The binder covered a largely helical surface of a YARHG domain-containing protein from Cyanobacteriota, where charged and polar side chains lay alongside hydrophobic ones. The binder was a nanobody (VHH), numbered here sequentially along its chain.

Target: MEGKSDFELDVLRNSVFARYGRRFDRTDLQAYFDSQTWYEPRYSPSQFPNNQLTDLEKSNAQFILDYQKNQ

Starting nanobody: QVQLQESGGGSVQAGGSLKLSCAASGRIRFLYLMGWFRQAPGQDREFVATIDLDGGTNYADSVKGRFTISRDNAKNTGYLQMNSLKPEDTAVYYCAATTRIFASGEEDYDYWGQGTQVTVSS

A model of the two together, with the target as the first chain:
């Protein structure tokens, strides 16, 4: 995680949501994931069921956020 | 460390609108979840709405379609636009926030405002 920009960290943190088809109101994030061939948007942010994520995926997202918070 | 201050509460006739604000101050880079809870007299505090750092929102069923949560991350300020207000929306509204991505209940919110009264007359 050292050497990554704030945006790269935002992308990494949000990749677990994008894997399950979450859309993003942040236009920079939405543009990034729209450019990925694997991305299949399914849910608005408000409709996204967090229970699709595994505990490991949730922990990884939280770890990245905690890293960003401490920078 | 972090202080939350609500504003925008008041009295309104049924069918009216109010916009609440929650300003965060203190030593914090950002808050992941900002949300609103409310408590009517004699009732448990209940979840109203939440918004995450990346724009995800969630609403209690009782307010869906009438309330809109938003935030300005540059100002660390959250907003709750309340439309089509009903007398049953009368409550003290509390702003709450946390750095946790996955909060399951009010116990997971680290920071709380003092509350602002919203009164909706029939």
């Amino acid at each position: 995680m050292e050497g990554k920009s704030d945006f790269e960290l935002d992308v990494l943190r949000n990749s677990v949501f994008a894997r399950y088809g979450r859309r993003f109101d942040r236009t920079d994030l939405q543009a990034y994931f729209d450019s990925q061939t694997w991305y299949e948007p399914r849910y608005s942010p408000s409709q996204f069921p967090n229970n699709q994520l595994t505990d490991l995926e949730k922990s990884n997202a939280q770890f990245i956020l905690d890293y960003q918070k401490n920078q | 460390q972090v202080q939350l201050q609500e504003s925008g509460g008041g009295s309104v006739q049924a069918g009216g609108s109010l916009k609440l604000s929650c300003a965060a101050s203190g030593r914090i880079r950002f808050l992941y979840l900002m949300g609103w809870f409310r408590q009517a007299p004699g009732q448990d505090r209940e979840f109203v709405a939440t918004i995450d750092l990346d724009g995800g929102t969630n609403y209690a069923d009782s307010v869906k379609g009438r309330f809109t949560i938003s935030r300005d991350n540059a100002k660390n300020t959250g907003y709750l636009q309340m439309n089509s207000l009903k007398p049953e929306d009368t409550a003290v509204y509390y702003c709450a926030a946390t750095t946790r991505i996955f909060a399951s209940g009010e116990e997971d919110y680290d920071y709380w405002g003092q509350g602002t009264q919203v009164t909706v007359s029939s």

Every structure and effect on binding below was computed, with nothing measured. Each step changed the nanobody, starting from the best design so far.

Following the first changes, phenylalanine in place of Asp54, proline in place of Gly55 and histidine in place of Arg100, the binder was predicted to bind far less tightly. Asp54, in CDR2, had formed salt bridges with the target's Arg13 and Arg26, hydrogen-bonded to Asn14 and rested against Leu29. The other replaced residues had only grazed the target. The variant could not be placed reliably, and no single change could be blamed. It was dropped.

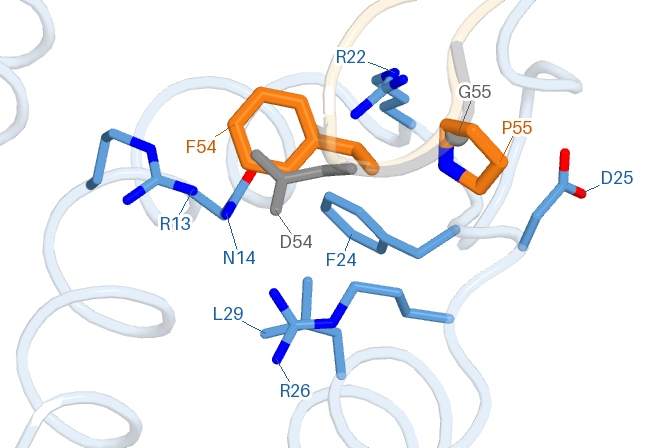
Phenylalanine at 54 and proline at 55, overlaid on the earlier pose near target Arg13, Asn14 and Arg26, with old side chains gray, new ones orange and target residues blue. Here and below, any dashes link polar atoms that lie close in one sampled model; the discussion ignores those that don't recur across predictions.

Versus the best design so far, arginine in place of Tyr32 was predicted to bind far worse. This CDR1 tyrosine had lain against the target's Leu65. No dependable pose emerged, but a charged group would be a poor substitute for a ring beside leucine. Tyrosine stayed.

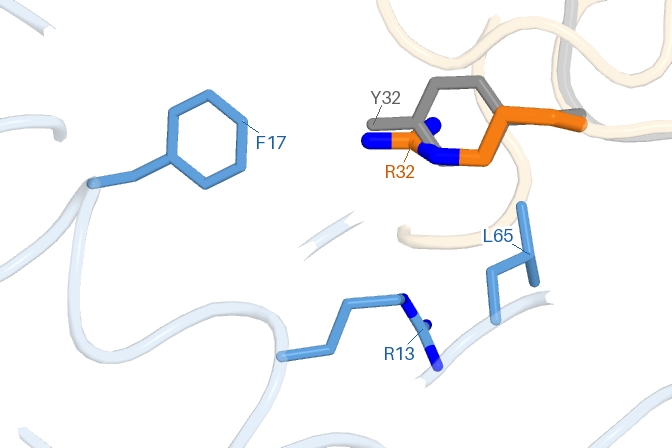
Arginine in place of Tyr32, with target Arg13, Phe17 and Leu65.

With glutamate in place of Arg29 and asparagines in place of Gly56 and Thr57, the computed outcome was about flat. CDR1 lost the salt bridge from Arg29 to the target's Asp6, and the glutamate only brushed Lys69. In CDR2, Asn56 settled against the target's Pro45, while Asn57 remained peripheral. The changes may have offset one another or mattered little, and none was kept.

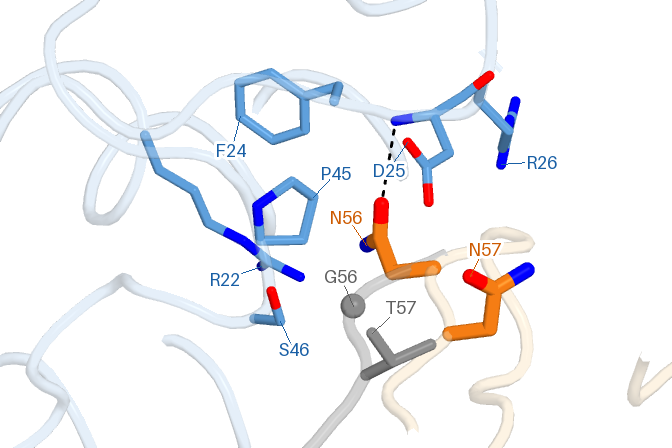
Asparagines at 56 and 57, near target Asp25, Pro45 and Ser46.

For tryptophan in place of Asp54, predicted binding was far lower, with no trustworthy pose. A bulky, neutral ring could not reproduce the salt bridges to the target's Arg13 and Arg26, so either size or lost charge might have been responsible.

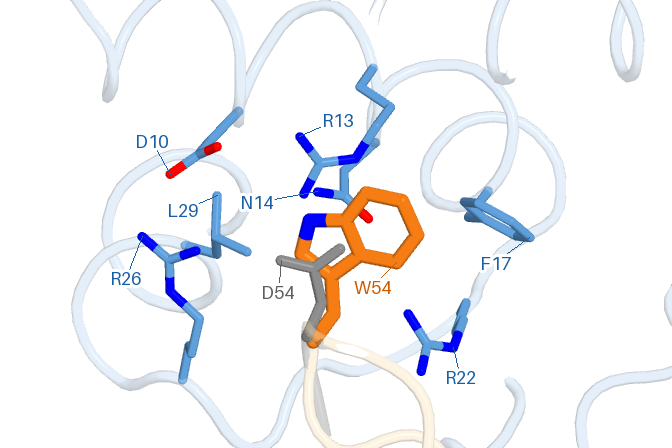
Tryptophan at 54, overlaid on the earlier pose near target Arg13 and Arg26.

The modelled affinity conferred by alanine in place of Gly55, asparagine in place of Ile101 and isoleucine in place of Phe102 trailed that of the best design so far. In CDR3, Ile101 had nestled among the target's Arg13, Ala61, Gln62 and Leu65, and Phe102 among Phe17, Asn50, Leu53 and Lys58. Making one polar and the other smaller plausibly weakened that packing, though the pose was uncertain and the effects inseparable. The set was discarded.

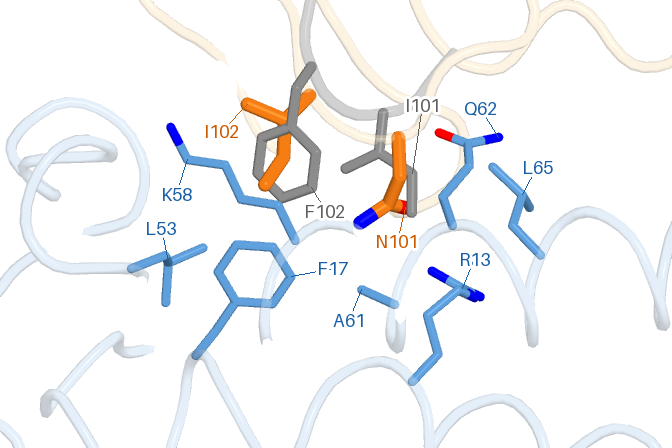
Asparagine at 101 and isoleucine at 102, with target Phe17, Leu53 and Leu65.

Following a change to leucine in place of Asp54, the binder was expected to bind far less tightly, and its placement was unresolved. Leucine is much closer to aspartate in size, which pointed toward the missing charge beside the target's arginines.

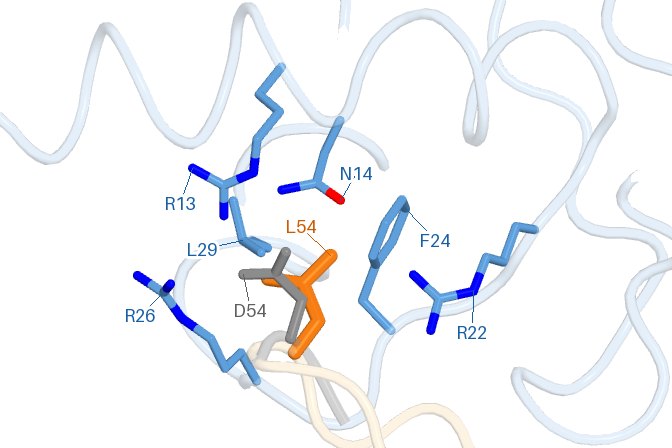
Leucine at 54, overlaid on the earlier pose near target Arg13, Arg26 and Leu29.

Against the best design so far, isoleucine in place of Asp54 bound far worse in the prediction, again without a reliable pose. Any hydrophobic contact it might offer the target's Leu29 apparently could not replace the salt bridges.

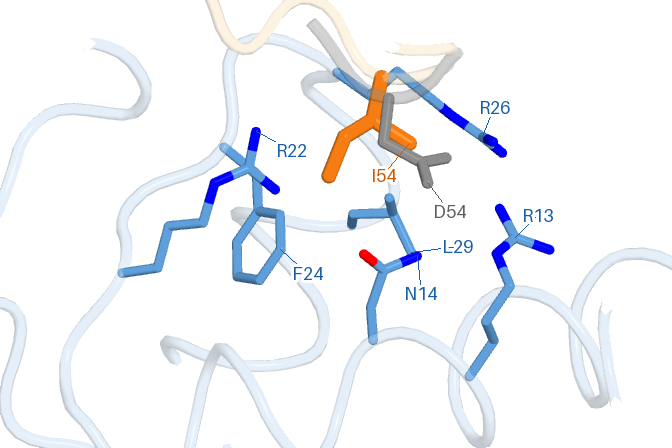
Isoleucine at 54, overlaid on the earlier pose near target Arg13, Arg26 and Leu29.

With lysine in place of Arg29, isoleucine in place of Tyr32 and proline in place of Asp54, the computed outcome was strongly negative. Lysine preserved the charge facing the target's Asp6, but the ring on Leu65 and the acid between the arginines were both gone. Earlier steps suggested that losing the acid could suffice, although no convincing pose was available and this step did not isolate it.

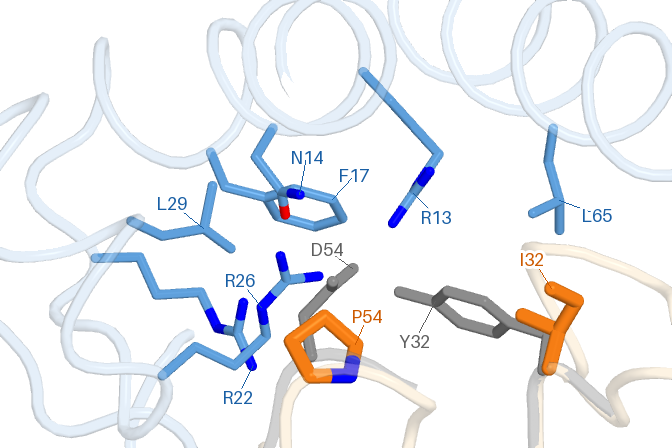
Proline at 54 and isoleucine at 32, overlaid on the earlier pose near target Arg13, Arg26 and Leu65.

For glycine in place of Asp54, expected binding was far lower and the pose undetermined. Glycine has no side chain to crowd the target, so bulk could not explain every loss here. The lost carboxylate was the common thread, and aspartate stayed.

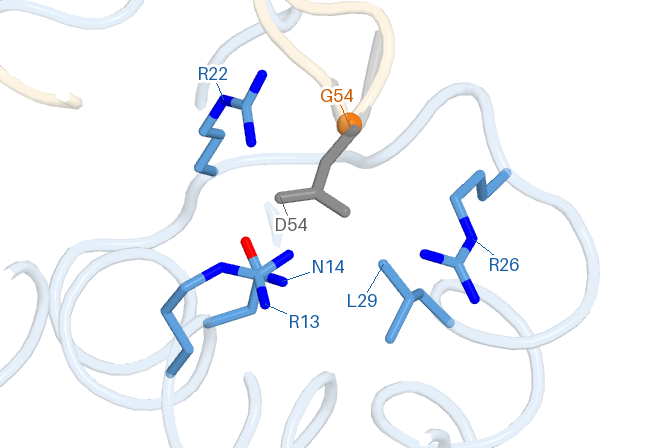
Glycine at 54, overlaid on the earlier pose near target Arg13, Asn14 and Arg26.

The predicted affinity with tryptophan in place of Arg100 roughly equalled that of the best design so far. This CDR3 arginine had only skimmed the target's Gln62. Tryptophan leaned on it more fully, and the binder's Phe102 reached the target's Ala61, but the extra contact brought no clear benefit. The change was not retained.

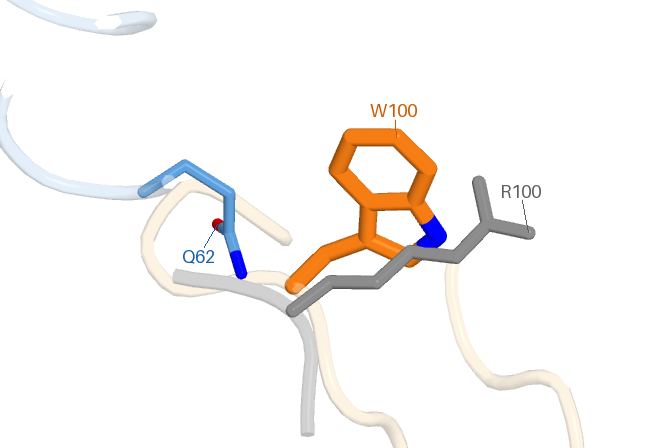
Tryptophan in place of Arg100, beside target Gln62.

Following a change to valine in place of Phe102, the binder was predicted to bind less tightly. The new pose was uncertain, but valine was probably too short to span the space between the target's Phe17, Leu53 and Lys58 as the ring had. Phenylalanine stayed.

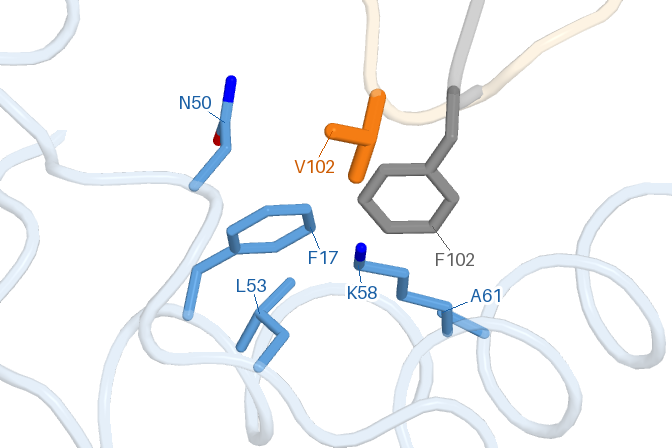
Valine in place of Phe102, with target Phe17, Leu53 and Lys58.

Versus the best design so far, valine in place of Arg29 was computed to bind worse, with no clear pose. Valine could not pair with the target's Asp6, yet the earlier variant carrying glutamate had lost that bridge too and held level. A long, polar side chain may have mattered more than its charge. Arginine stayed.

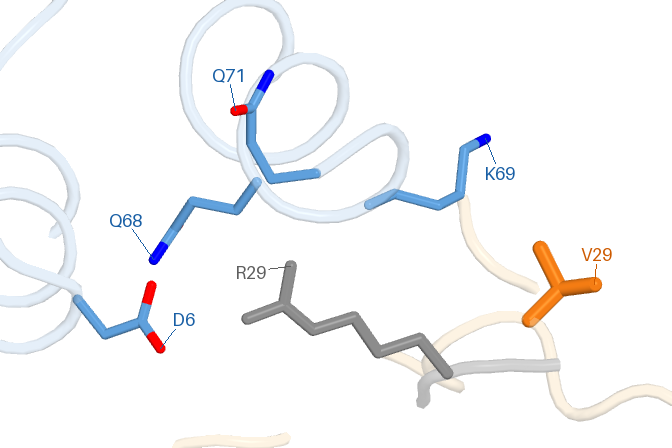
Valine at 29, overlaid on the earlier pose near target Asp6, Gln68 and Lys69.

With arginine in place of Gly55, the computed outcome was positive. Glycine had scarcely met the target's Arg22, Asp25 and Pro45, whereas the arginine lay against Arg26. Meanwhile, the binder's Asp52 lost its salt bridge to the target's Arg22, and Asp54 its hydrogen bond to Asn14. These contacts did not readily explain the gain, but this became the best design so far.

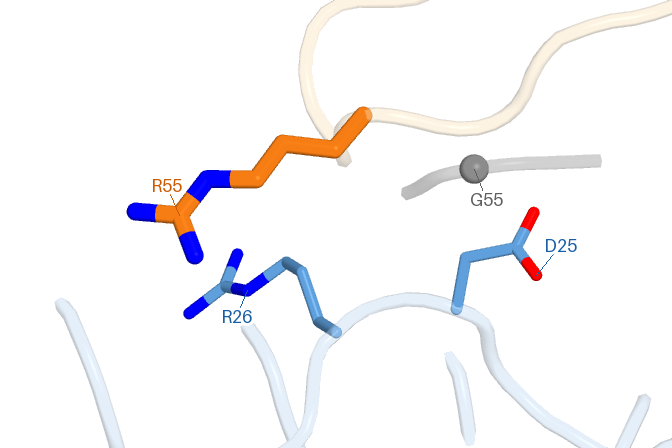
Arginine in place of Gly55, with target Asp25 and Arg26.

For glutamate in place of Asp54, predicted binding was lower. Like aspartate, it bridged to the target's Arg13 and Arg26 while sitting near the similarly charged Asp10, and it added packing on Asn14 and Leu29. The binder's Arg29 and Asp52 regained their salt bridges, but Arg55 came off the target's Arg26. Keeping the charge seemed to preserve the pose, though the contacts left the decline unexplained. The change was set aside.

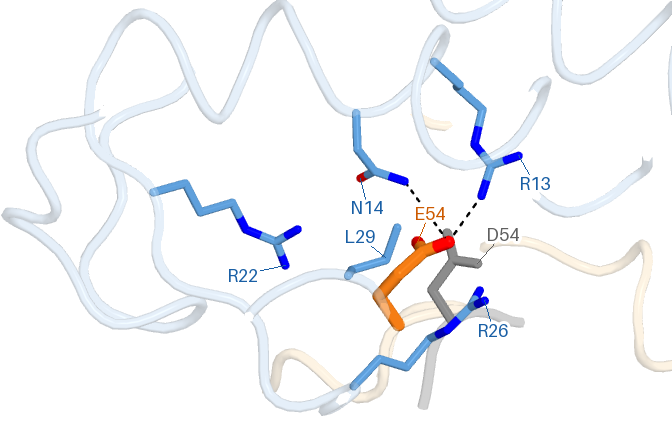
Glutamate in place of Asp54, with target Arg13, Asn14, Arg26 and Leu29.

The expected affinity with lysine in place of Phe102 fell far short of the best design so far. The ring had contacted the target's Phe17, Asn50, Leu53, Lys58 and Ala61, while lysine merely grazed Phe17. A flexible, charged chain presumably suited this partly hydrophobic site poorly, and contacts recovered in CDR2 did not compensate.

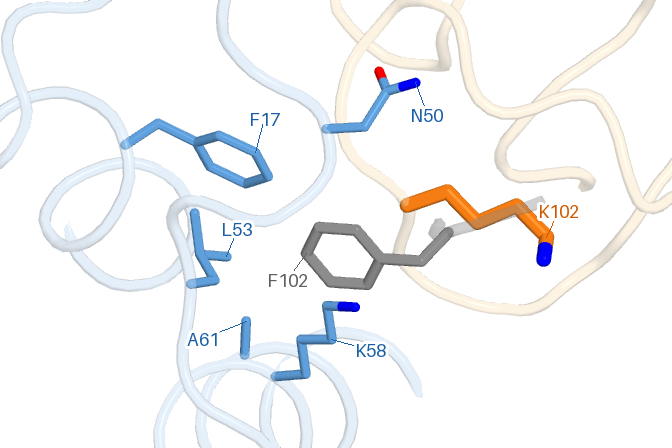
Lysine in place of Phe102, with target Phe17, Leu53 and Lys58.

Following changes to glutamate in place of Asp54, serine in place of Gly56 and tyrosine in place of Asn58, the binder was predicted to bind more tightly. Glu54 kept the salt bridges. Positions 56 and 58 had hardly reached the target, but Ser56 now hydrogen-bonded to its Asp25 and packed against Pro45, while Tyr58 hydrogen-bonded to its Arg22 and rested on Ser46. The binder's Asp52 regained its bridge to Arg22, and Arg55 left Arg26. Since glutamate alone had fared worse, the new hydroxyl-bearing residues probably helped, though neither was tested separately. All three changes were carried forward.

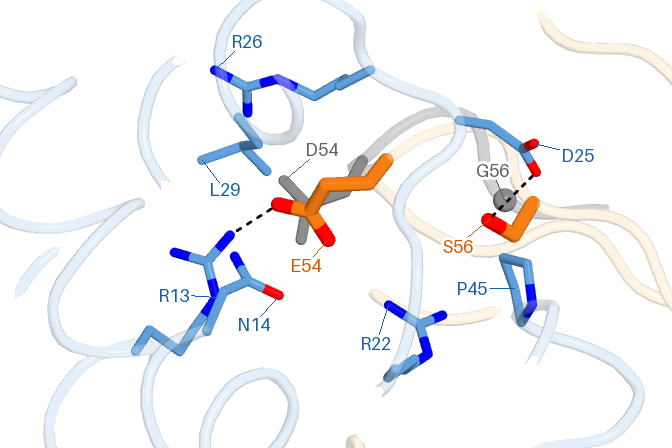
Glutamate at 54 and serine at 56, with target Arg13, Asp25, Arg26 and Pro45.

Versus the best design so far, leucine in place of Thr99 was predicted to bind far better. Both residues, in CDR3, made a backbone hydrogen bond with the target's Gln62 and packed against Lys69. The new contacts arose in CDR1, where Arg29 hydrogen-bonded to the backbone of the target's Gln68 and lay against Gln71, and Phe30 reached Leu65. Leucine may have suited the hydrocarbon stem of Lys69 and helped seat CDR1. It was kept.

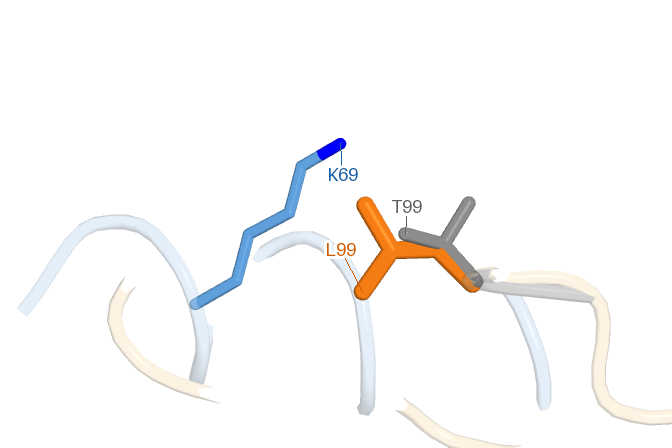
Leucine in place of Thr99, beside target Lys69.

The overall best design thus carried Glu54, Arg55, Ser56, Tyr58 and Leu99. Its interface was modelled with confidence, and its predicted binding far exceeded that of the starting nanobody.

Final nanobody: QVQLQESGGGSVQAGGSLKLSCAASGRIRFLYLMGWFRQAPGQDREFVATIDLERSTYYADSVKGRFTISRDNAKNTGYLQMNSLKPEDTAVYYCAATLRIFASGEEDYDYWGQGTQVTVSS

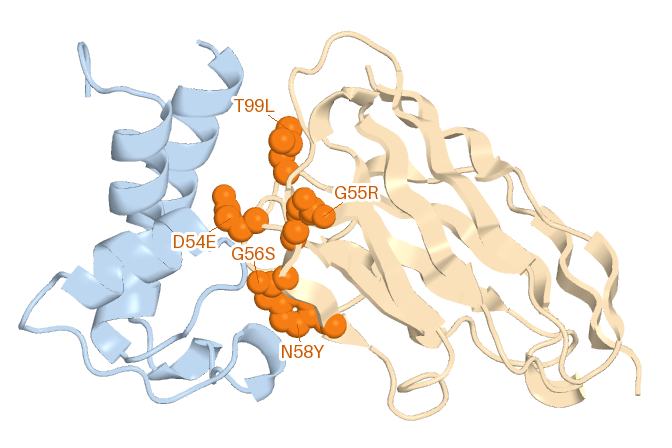
The final complex, with the target pale blue, the binder pale orange and side chains that differ from the start as orange spheres.

For this target, the predictions favored an acid at binder position 54, facing the target's Arg13 and Arg26, and phenylalanine at 102, against its Phe17 and Leu53. The best design also covered the target's Leu65 and Lys69 with hydrophobic or aromatic side chains from Phe30, Tyr32, Leu99 and Ile101, and kept a long, polar residue at 29. In CDR2, arginine was preferred to glycine at 55, while Asp52, Ser56 and Tyr58 supplied polar partners for the target's Arg22 and Asp25. The changes to avoid, by these predictions, were neutral residues at 54, valine or lysine at 102, arginine at 32 and valine at 29.